Q: The target is the transcriptional regulator MntR from the PVC group, and the binder is a nanobody, each numbered sequentially along its chain.

Target: MGDLSASQEDYLEAILRIQQEKGTVHAKEIADRLQVTRPSVTGALQMLDGEGMVHYAPYDVVTLSQKGIKVAEDVVRRHEALREFFVRILDVPADEATRAACAMEHALSPDILKRLIGFLKQSRKEGA

Starting nanobody: QVQLVESGGGSVQAGGSLRLSCAASGYTFYFNIYAWFRQAPGKGDERVAVIIALSGSTNYADSVKGRFTISQDNAKNTVYLQMNSLKPEDTALYYCASIPIYYNDDDYDNWGQGTQVTVSS

Predicted starting complex, target first:
């Protein structure tokens, strides 16, 4: 897997989340969700399409490739693990936890994520 | 905490079809991996189908590939197992299970009570 920028990871995550919320993903929805301009979205999608991460079709329809889905799922994994840690372990309010997870998810190495997941699994067993 | 409730089990003749349902509640449906397991008398558990709710990605055991289909209805927070071309060997107690997507392993931590499927020859 090549090095994707934090911004590129944000795009892939947004596409996956919009797909599960609405079924069909259009560039306008990505722009609204990420709070960026339509030209910025178009540029990012063209680059991701060139890297084989998305298919950018006529009428602004966007789909993830298999490669794109795998990357997007990994970003969501990092986000949700951090969010569970902040909410369940640290008792952080949900909105603040989401913002913190968004800011931190791109810096989470595979090793740190593995350790975090291990901790979260163990704490669930002890909390039973 | 996810609560899972199975339904749709019953008796059917060989070659018939059944659709099992697994209703999920408790927290966000989309951030879980769901699986159907089965346990036949005197046999160990077999994971027959998996769906990643967020992406819709699926996987199947070789024993059911082409005959069983796992699917989801996001509006109802429900996972389905469509079982076609049923064989007596498919007779088992079928369980729905879930695990958060970020755990990404086979150690499912939430299980339904199961629903019996009986296929007579």
């Amino acid at each position: 897997m090549g090095d994707l920028s934090a911004s590129q990871e944000d795009y892939l995550e947004a596409i996956l989340r919009i797909q599960q919320e609405k079924g069909t993903v259009h560039a306008k929805e990505i722009a609204d969700r990420l709070q960026v301009t339509r030209p910025s979205v178009t540029g990012a999608l063209q680059m991701l399409d060139g890297e084989g991460m998305v298919h950018y079709a006529p009428y602004d329809v966007v789909t993830l490739s298999q490669k794109g889905i795998k990357v997007a799922e990994d970003v969501v994994r990092r986000h949700e693990a951090l969010r569970e840690f902040f909410v369940r372990i640290l008792d952080v309010p949900a909105d603040e936890a989401t913002r913190a997870a968004c800011a931190m998810e791109h810096a989470l190495s595979p090793d740190i994520l593995k350790r975090l997941i291990g901790f979260l699994k163990q704490s669930r067993k002890e909390g039973a | 905490q996810v609560q899972l409730v199975e339904s749709g089990g019953g008796s059917v003749q060989a070659g018939g079809s059944l659709r099992l349902s697994c209703a999920a509640s408790g927290y966000t449906f989309y951030f879980n991996i769901y699986a159907w397991f089965r346990q036949a008398p005197g046999k160990g558990d077999e994971r027959v189908a998996v769906i990643i709710a967020l992406s819709g990605s699926t996987n199947y055991a070789d024993s059911v590939k082409g005959r069983f289909t796992i699917s989801q209805d996001n509006a109802k927070n429900t996972v389905y197992l469509q079982m076609n071309s049923l064989k007596p060997e498919d007779t088992a107690l079928y369980y729905c299970a879930s695990i958060p997507i970020y755990y990404n392993d086979d150690d499912y931590d939430n299980w339904g009570q199961g629903t019996q499927v009986t296929v007579s020859s």

How does it sit?

A: All structures and outcomes here are computed, and none is measured. The nanobody lies against the target's helices. Its CDR1 and CDR2 loops meet the target's Leu16, Arg17, Gln20, Glu73, Val76 and Glu80. CDR3 covers the stretch from Arg77 to Glu84 and reaches Leu120, Lys121, Arg124 and Lys125. Each variant is compared with the parent, the best design so far.

Q: What does Tyr30Asp/Ile52Thr/Ser55Asp/Ile101Ala do? The binder's Tyr30 rests on the target's Gln20, Ile52 grazes Glu73, Ser55 hydrogen-bonds to Glu73, and Ile101 holds Arg77.

A: It ranks about level, so the parent stays. Asp30 forms salt bridges with the target's Arg17 and Arg83, but both new aspartates sit near glutamates, and Ala101 loses contact. Gains and losses may cancel.

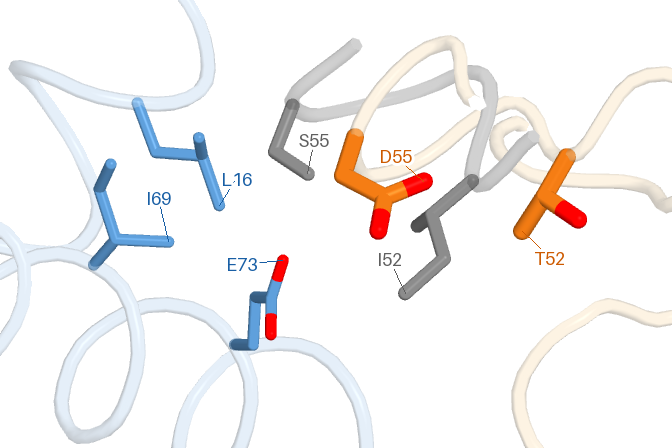
Ser55Asp and Ile52Thr near Leu16, Ile69 and Glu73, with old side chains gray, new ones orange and target residues blue. Dashes in these pictures mark polar contacts in a single prediction; the description keeps to bonds found in a majority of the models.

Q: And Phe31Glu/Ser57Asn/Pro100Gln/Ile101Leu? Phe31 lies against the target's Arg17, Val76 and Glu80, and Ile101 against Arg77. Ser57 skims Glu73, and Pro100 skims Arg124.

A: This ranks lower, with no reliable placement. Glu31 might be repelled by the target's Glu80, but no swap is isolated.

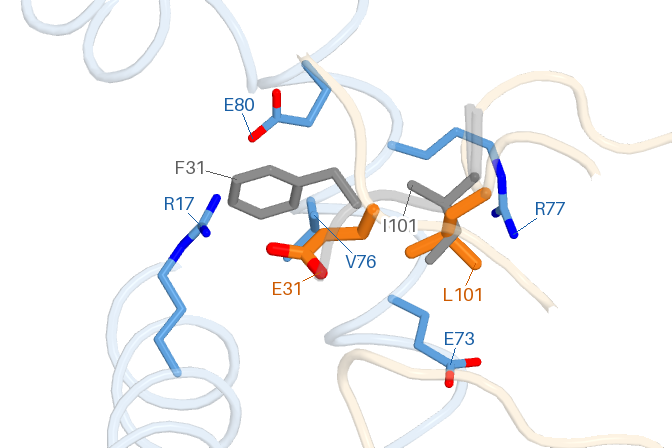
Phe31Glu and Ile101Leu with the target's Arg17, Val76, Arg77 and Glu80.

Q: What about Tyr30Ser alone, replacing the ring on the target's Gln20?

A: It ranks far higher and becomes the parent. Ser30 still touches Gln20, while the binder's Pro100 now meets Arg124 and Ile101 adds Val76 and Glu80. Shedding bulk probably lets CDR3 settle closer.

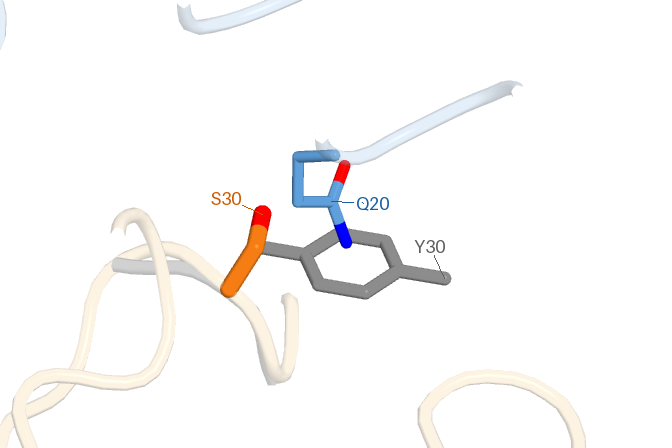
Tyr30Ser beside the target's Gln20.

Q: How does Ser30Gly/Leu54His/Ser55Lys/Tyr102Leu fare? Ser30 touches the target's Gln20, Leu54 covers Leu16, Gln20 and Val76, and Ser55 bonds to Glu73. Tyr102 spans Arg77, Glu80, Ala81, Glu84, Ile117 and Leu120.

A: Far lower, and the nanobody shifts. His54 and Lys55 both engage the target's Glu73, but Leu102 keeps only Ala81 and a backbone bond to Arg77. The new polar contacts apparently cannot replace the lost packing.

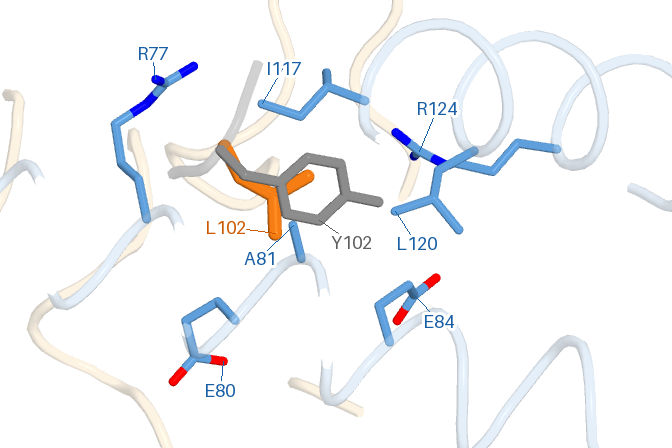
Tyr102Leu among the target's Arg77, Ala81, Glu84 and Leu120.

Q: What of Ala53Ile/Ser55Asn/Ser57Ile/Asp107Glu? Ser55 bonds to the target's Glu73. The others make glancing contacts: Ala53 with Gln20, Ser57 with Ile69 and Glu73, and Asp107 with Lys121 and Lys125.

A: The variant ranks far lower. Asn55 keeps the bond and Ile53 adds one through its backbone to the target's Gln20, but Ser30 leaves Gln20 and Ile101 leaves Val76. A bulkier CDR2 may disturb the seating.

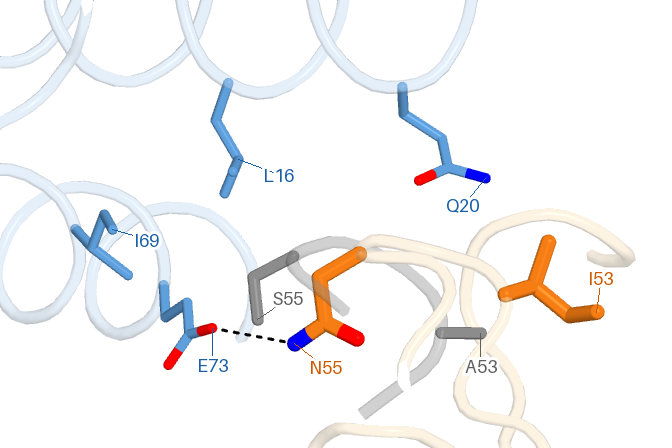
Ser55Asn and Ala53Ile near the target's Leu16, Gln20 and Glu73.

Q: And Tyr27Asp/Ser30His/Asp107Tyr? Tyr27 has no lasting contact, Ser30 meets the target's Gln20, and Asp107 brushes Lys121 and Lys125.

A: It falls far below the parent. His30 hydrogen-bonds to the target's Gln20 and Tyr107 leans on Lys125, yet Ile101 loses Glu80 and Tyr102 cedes Ile117 and Leu120 to Tyr103. A ring at 30 may again unsettle CDR3.

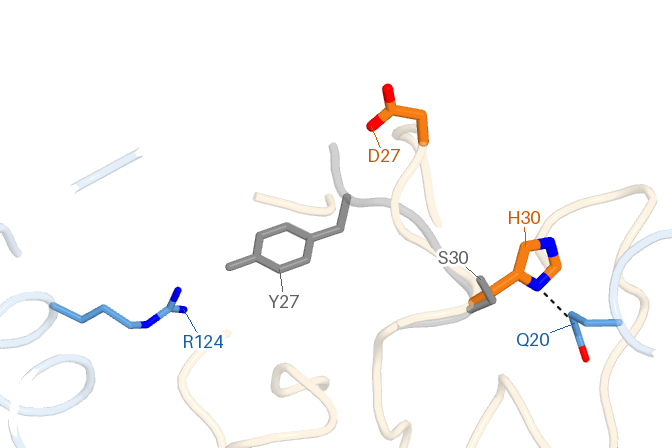
Ser30His and Tyr27Asp with the target's Gln20 and Arg124.

Q: Tyr102Phe removes just a hydroxyl, from a residue that hydrogen-bonds to the target's Glu84. What happens?

A: The design ranks lower. The ring keeps its packing, but that bond goes, as do the binder's links from Tyr103 to Arg124 and Asp105 to Lys121. The hydroxyl seems to steady CDR3 in this parent.

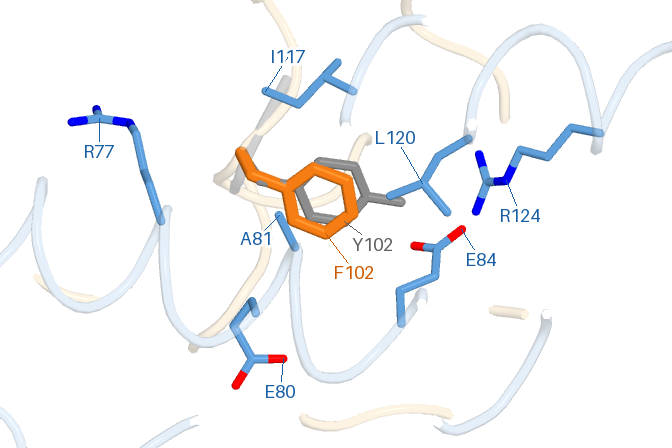
Tyr102Phe among the target's Arg77, Glu80, Ala81 and Glu84.

Q: What about Phe31Tyr/Tyr103Asn/Asp107Ser/Asp109Gly? Phe31 contacts the target's Arg17, Val76 and Glu80. Tyr103 lies along Lys121 and Arg124, Asp107 skims Lys121 and Lys125, and Asp109 pairs with Arg124.

A: It ranks far lower and finds no dependable pose. Removing a ring and two acids opposite the target's basic patch is a plausible cause.

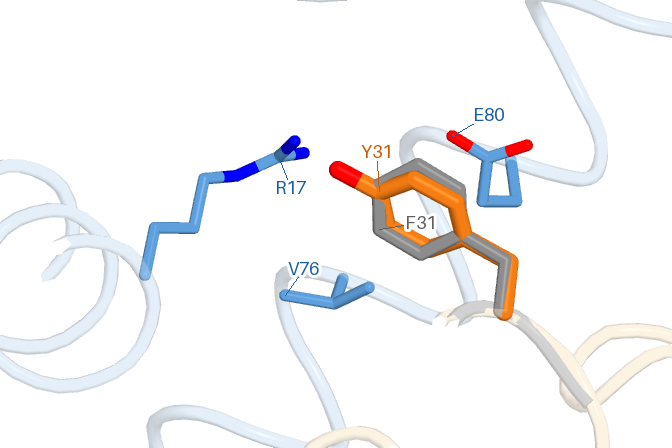
Phe31Tyr, laid onto the parent's pose, by the target's Arg17, Val76 and Glu80.

Q: And Ile52Phe/Leu54Tyr/Pro100Ser? Ile52 touches the target's Glu73, Leu54 covers Leu16, Gln20 and Val76, and Pro100 meets Arg124.

A: Again far lower, with the placement uncertain. Two rings may crowd CDR2, or losing proline may loosen CDR3.

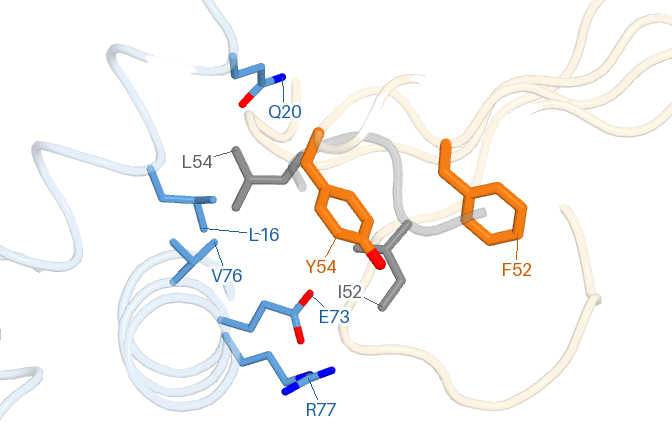
Leu54Tyr and Ile52Phe near the target's Leu16, Gln20, Glu73 and Val76.

Q: How does Tyr102Phe/Tyr103Ala/Asn104Glu/Asp109Glu do? Tyr102 bonds to the target's Glu84, Tyr103 and Asp109 hold Arg124, and Asn104 grazes Ile117 and Lys121.

A: It ranks lower. Phe102 keeps its packing and Glu109 the salt bridge, but Ala103 and Glu104 make no stable contact, and Asp105 releases the target's Lys121. The thinner cover on that helix probably contributes.

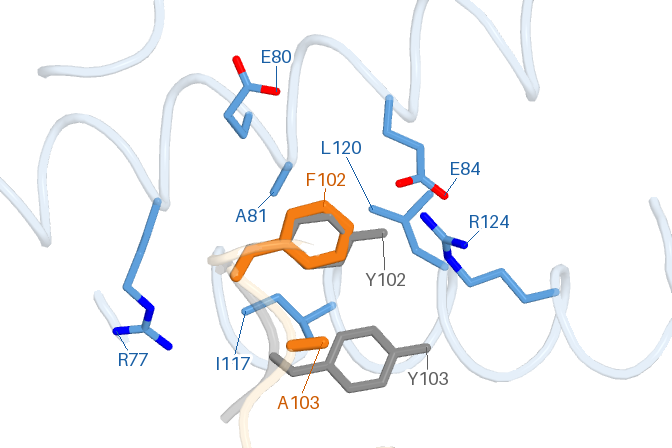
Tyr102Phe and Tyr103Ala with the target's Glu84, Ile117, Leu120 and Arg124.

Q: What of Tyr27Trp/Ser30Tyr/Ser57Asn/Asn104Ile? Tyr27 is free of the target and Ser30 touches its Gln20. Ser57 brushes Ile69 and Glu73, and Asn104 brushes Ile117 and Lys121.

A: This lands far lower. Tyr30 rests on the target's Gln20, the other new residues add little, and Ile101 loses Val76. That fits bulk at 30 being costly, as the single swap there suggests.

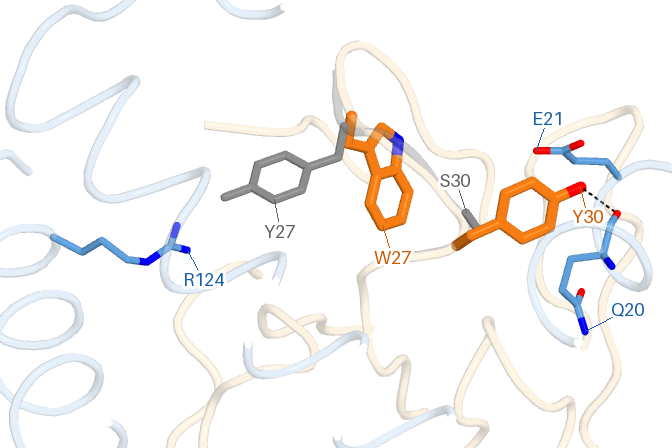
Ser30Tyr and Tyr27Trp with the target's Gln20, Glu21 and Arg124.

Q: And Asp105Gln, at a residue salt-bridged to the target's Lys121?

A: It ranks far lower. Gln105 has no steady partner. Although Asp107 takes over Lys121, Pro100 and Ile101 lose packing, so Asp105 may help position the whole loop.

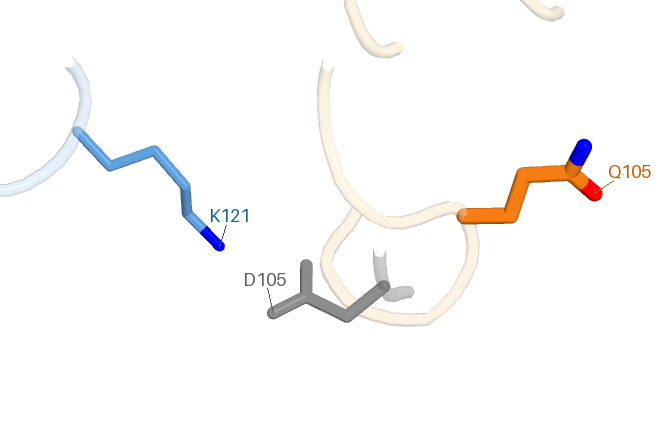
Asp105Gln beside the target's Lys121.

Q: What does Phe31Arg/Leu54Val/Tyr103Phe do? Phe31 contacts the target's Arg17, Val76 and Glu80, and Leu54 covers Leu16, Gln20 and Val76. Tyr103 lies on Lys121 and bonds to Arg124.

A: It ranks higher and is the new parent. Arg31 forms a salt bridge with the target's Glu80, despite nearby Arg83. Val54 keeps only Leu16, while Phe103 extends onto Ile117 and Leu120. The binder's Ser57 now bonds to Glu73, and Asp107 to Lys121. Charge pairing and nonpolar packing could both help, but the credit cannot be divided.

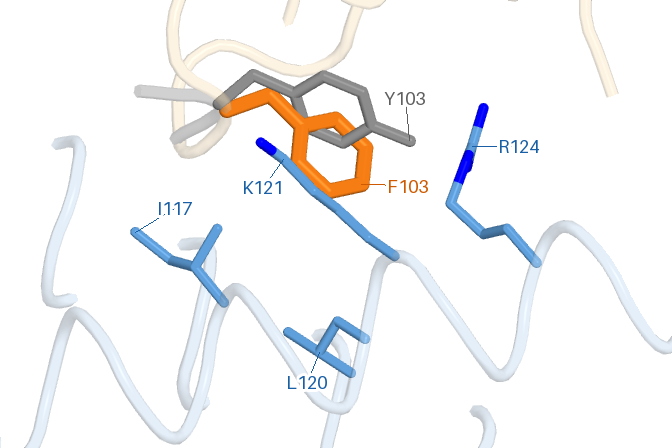
Tyr103Phe against the target's Ile117, Leu120, Lys121 and Arg124.

Q: And Tyr102Asn/Asp107Thr/Asp109Ser? Tyr102 spans the target's Arg77 to Glu84 and reaches Leu120, while Asp107 pairs with Lys121 and Asp109 with Arg124.

A: The ranking is far lower, and no convincing pose emerges. Losing the central ring and two salt bridges likely leaves CDR3 little to hold.

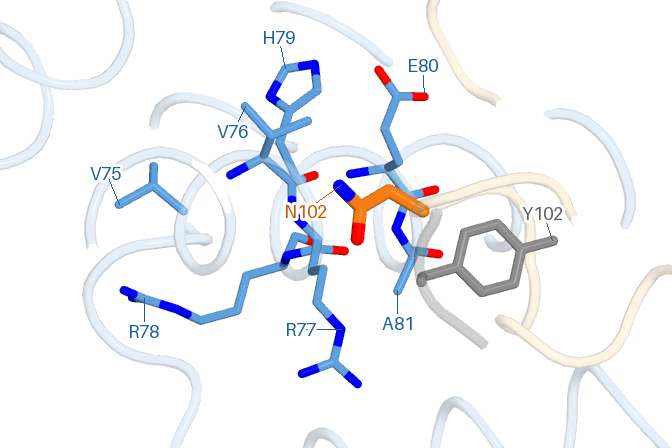
Tyr102Asn, laid onto the parent's pose, by the target's Arg77, Glu80 and Ala81.

Q: What about Tyr27Gln/Ile33Thr/Ser57Thr/Tyr102Phe? Tyr27 and Ile33 make no regular contact, Ser57 bonds to the target's Glu73, and Tyr102 lies across Arg77, Glu80, Ala81, Glu84 and Leu120.

A: It ranks higher and is kept. Thr57 retains the bond, and Phe102 adds the target's Ile117. In this parent Tyr102 lacks its bond to Glu84, so dropping the hydroxyl may cost less than before. Gln27 and Thr33 stay off the target, so contacts cannot explain any part they play.

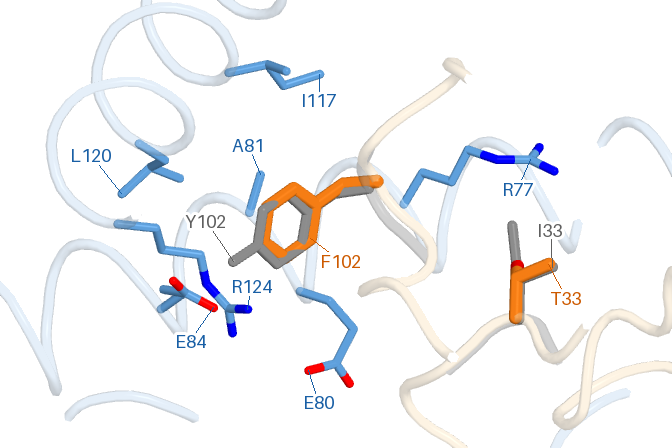
Tyr102Phe and Ile33Thr with the target's Arg77, Glu84, Ile117 and Leu120.

Q: Which design is best overall?

A: That one, which ranks far higher than the start and has a confidently predicted interface. It carries Tyr27Gln/Tyr30Ser/Phe31Arg/Ile33Thr/Leu54Val/Ser57Thr/Tyr102Phe/Tyr103Phe.

Final nanobody: QVQLVESGGGSVQAGGSLRLSCAASGQTFSRNTYAWFRQAPGKGDERVAVIIAVSGTTNYADSVKGRFTISQDNAKNTVYLQMNSLKPEDTALYYCASIPIFFNDDDYDNWGQGTQVTVSS

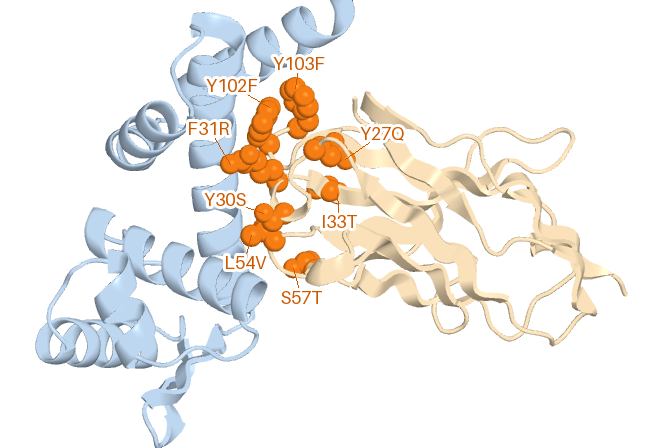
The final complex, with the target pale blue, the binder pale orange and side chains changed from the start as orange spheres.

Q: What does this target want from a binder?

A: The predictions favor aromatic rings at binder positions 102 and 103, covering the target's Ala81, Ile117, Leu120 and neighboring long side chains, with Ile101 against Val76 and Arg77. They favor acids at 107 and 109 facing Lys121 and Arg124, and keeping Asp105, though it has no steady contact in the final design. Position 30 suits a small serine. The best design also has arginine at 31 for Glu80, valine at 54 on Leu16, and small hydroxyl residues at 55 and 57 for Glu73.

The predictions disfavor bulk at 30 and neutralizing Asp105. On the evidence of combined swaps only, they also argue against enlarging CDR2 residues or stripping CDR3 of its rings and acids.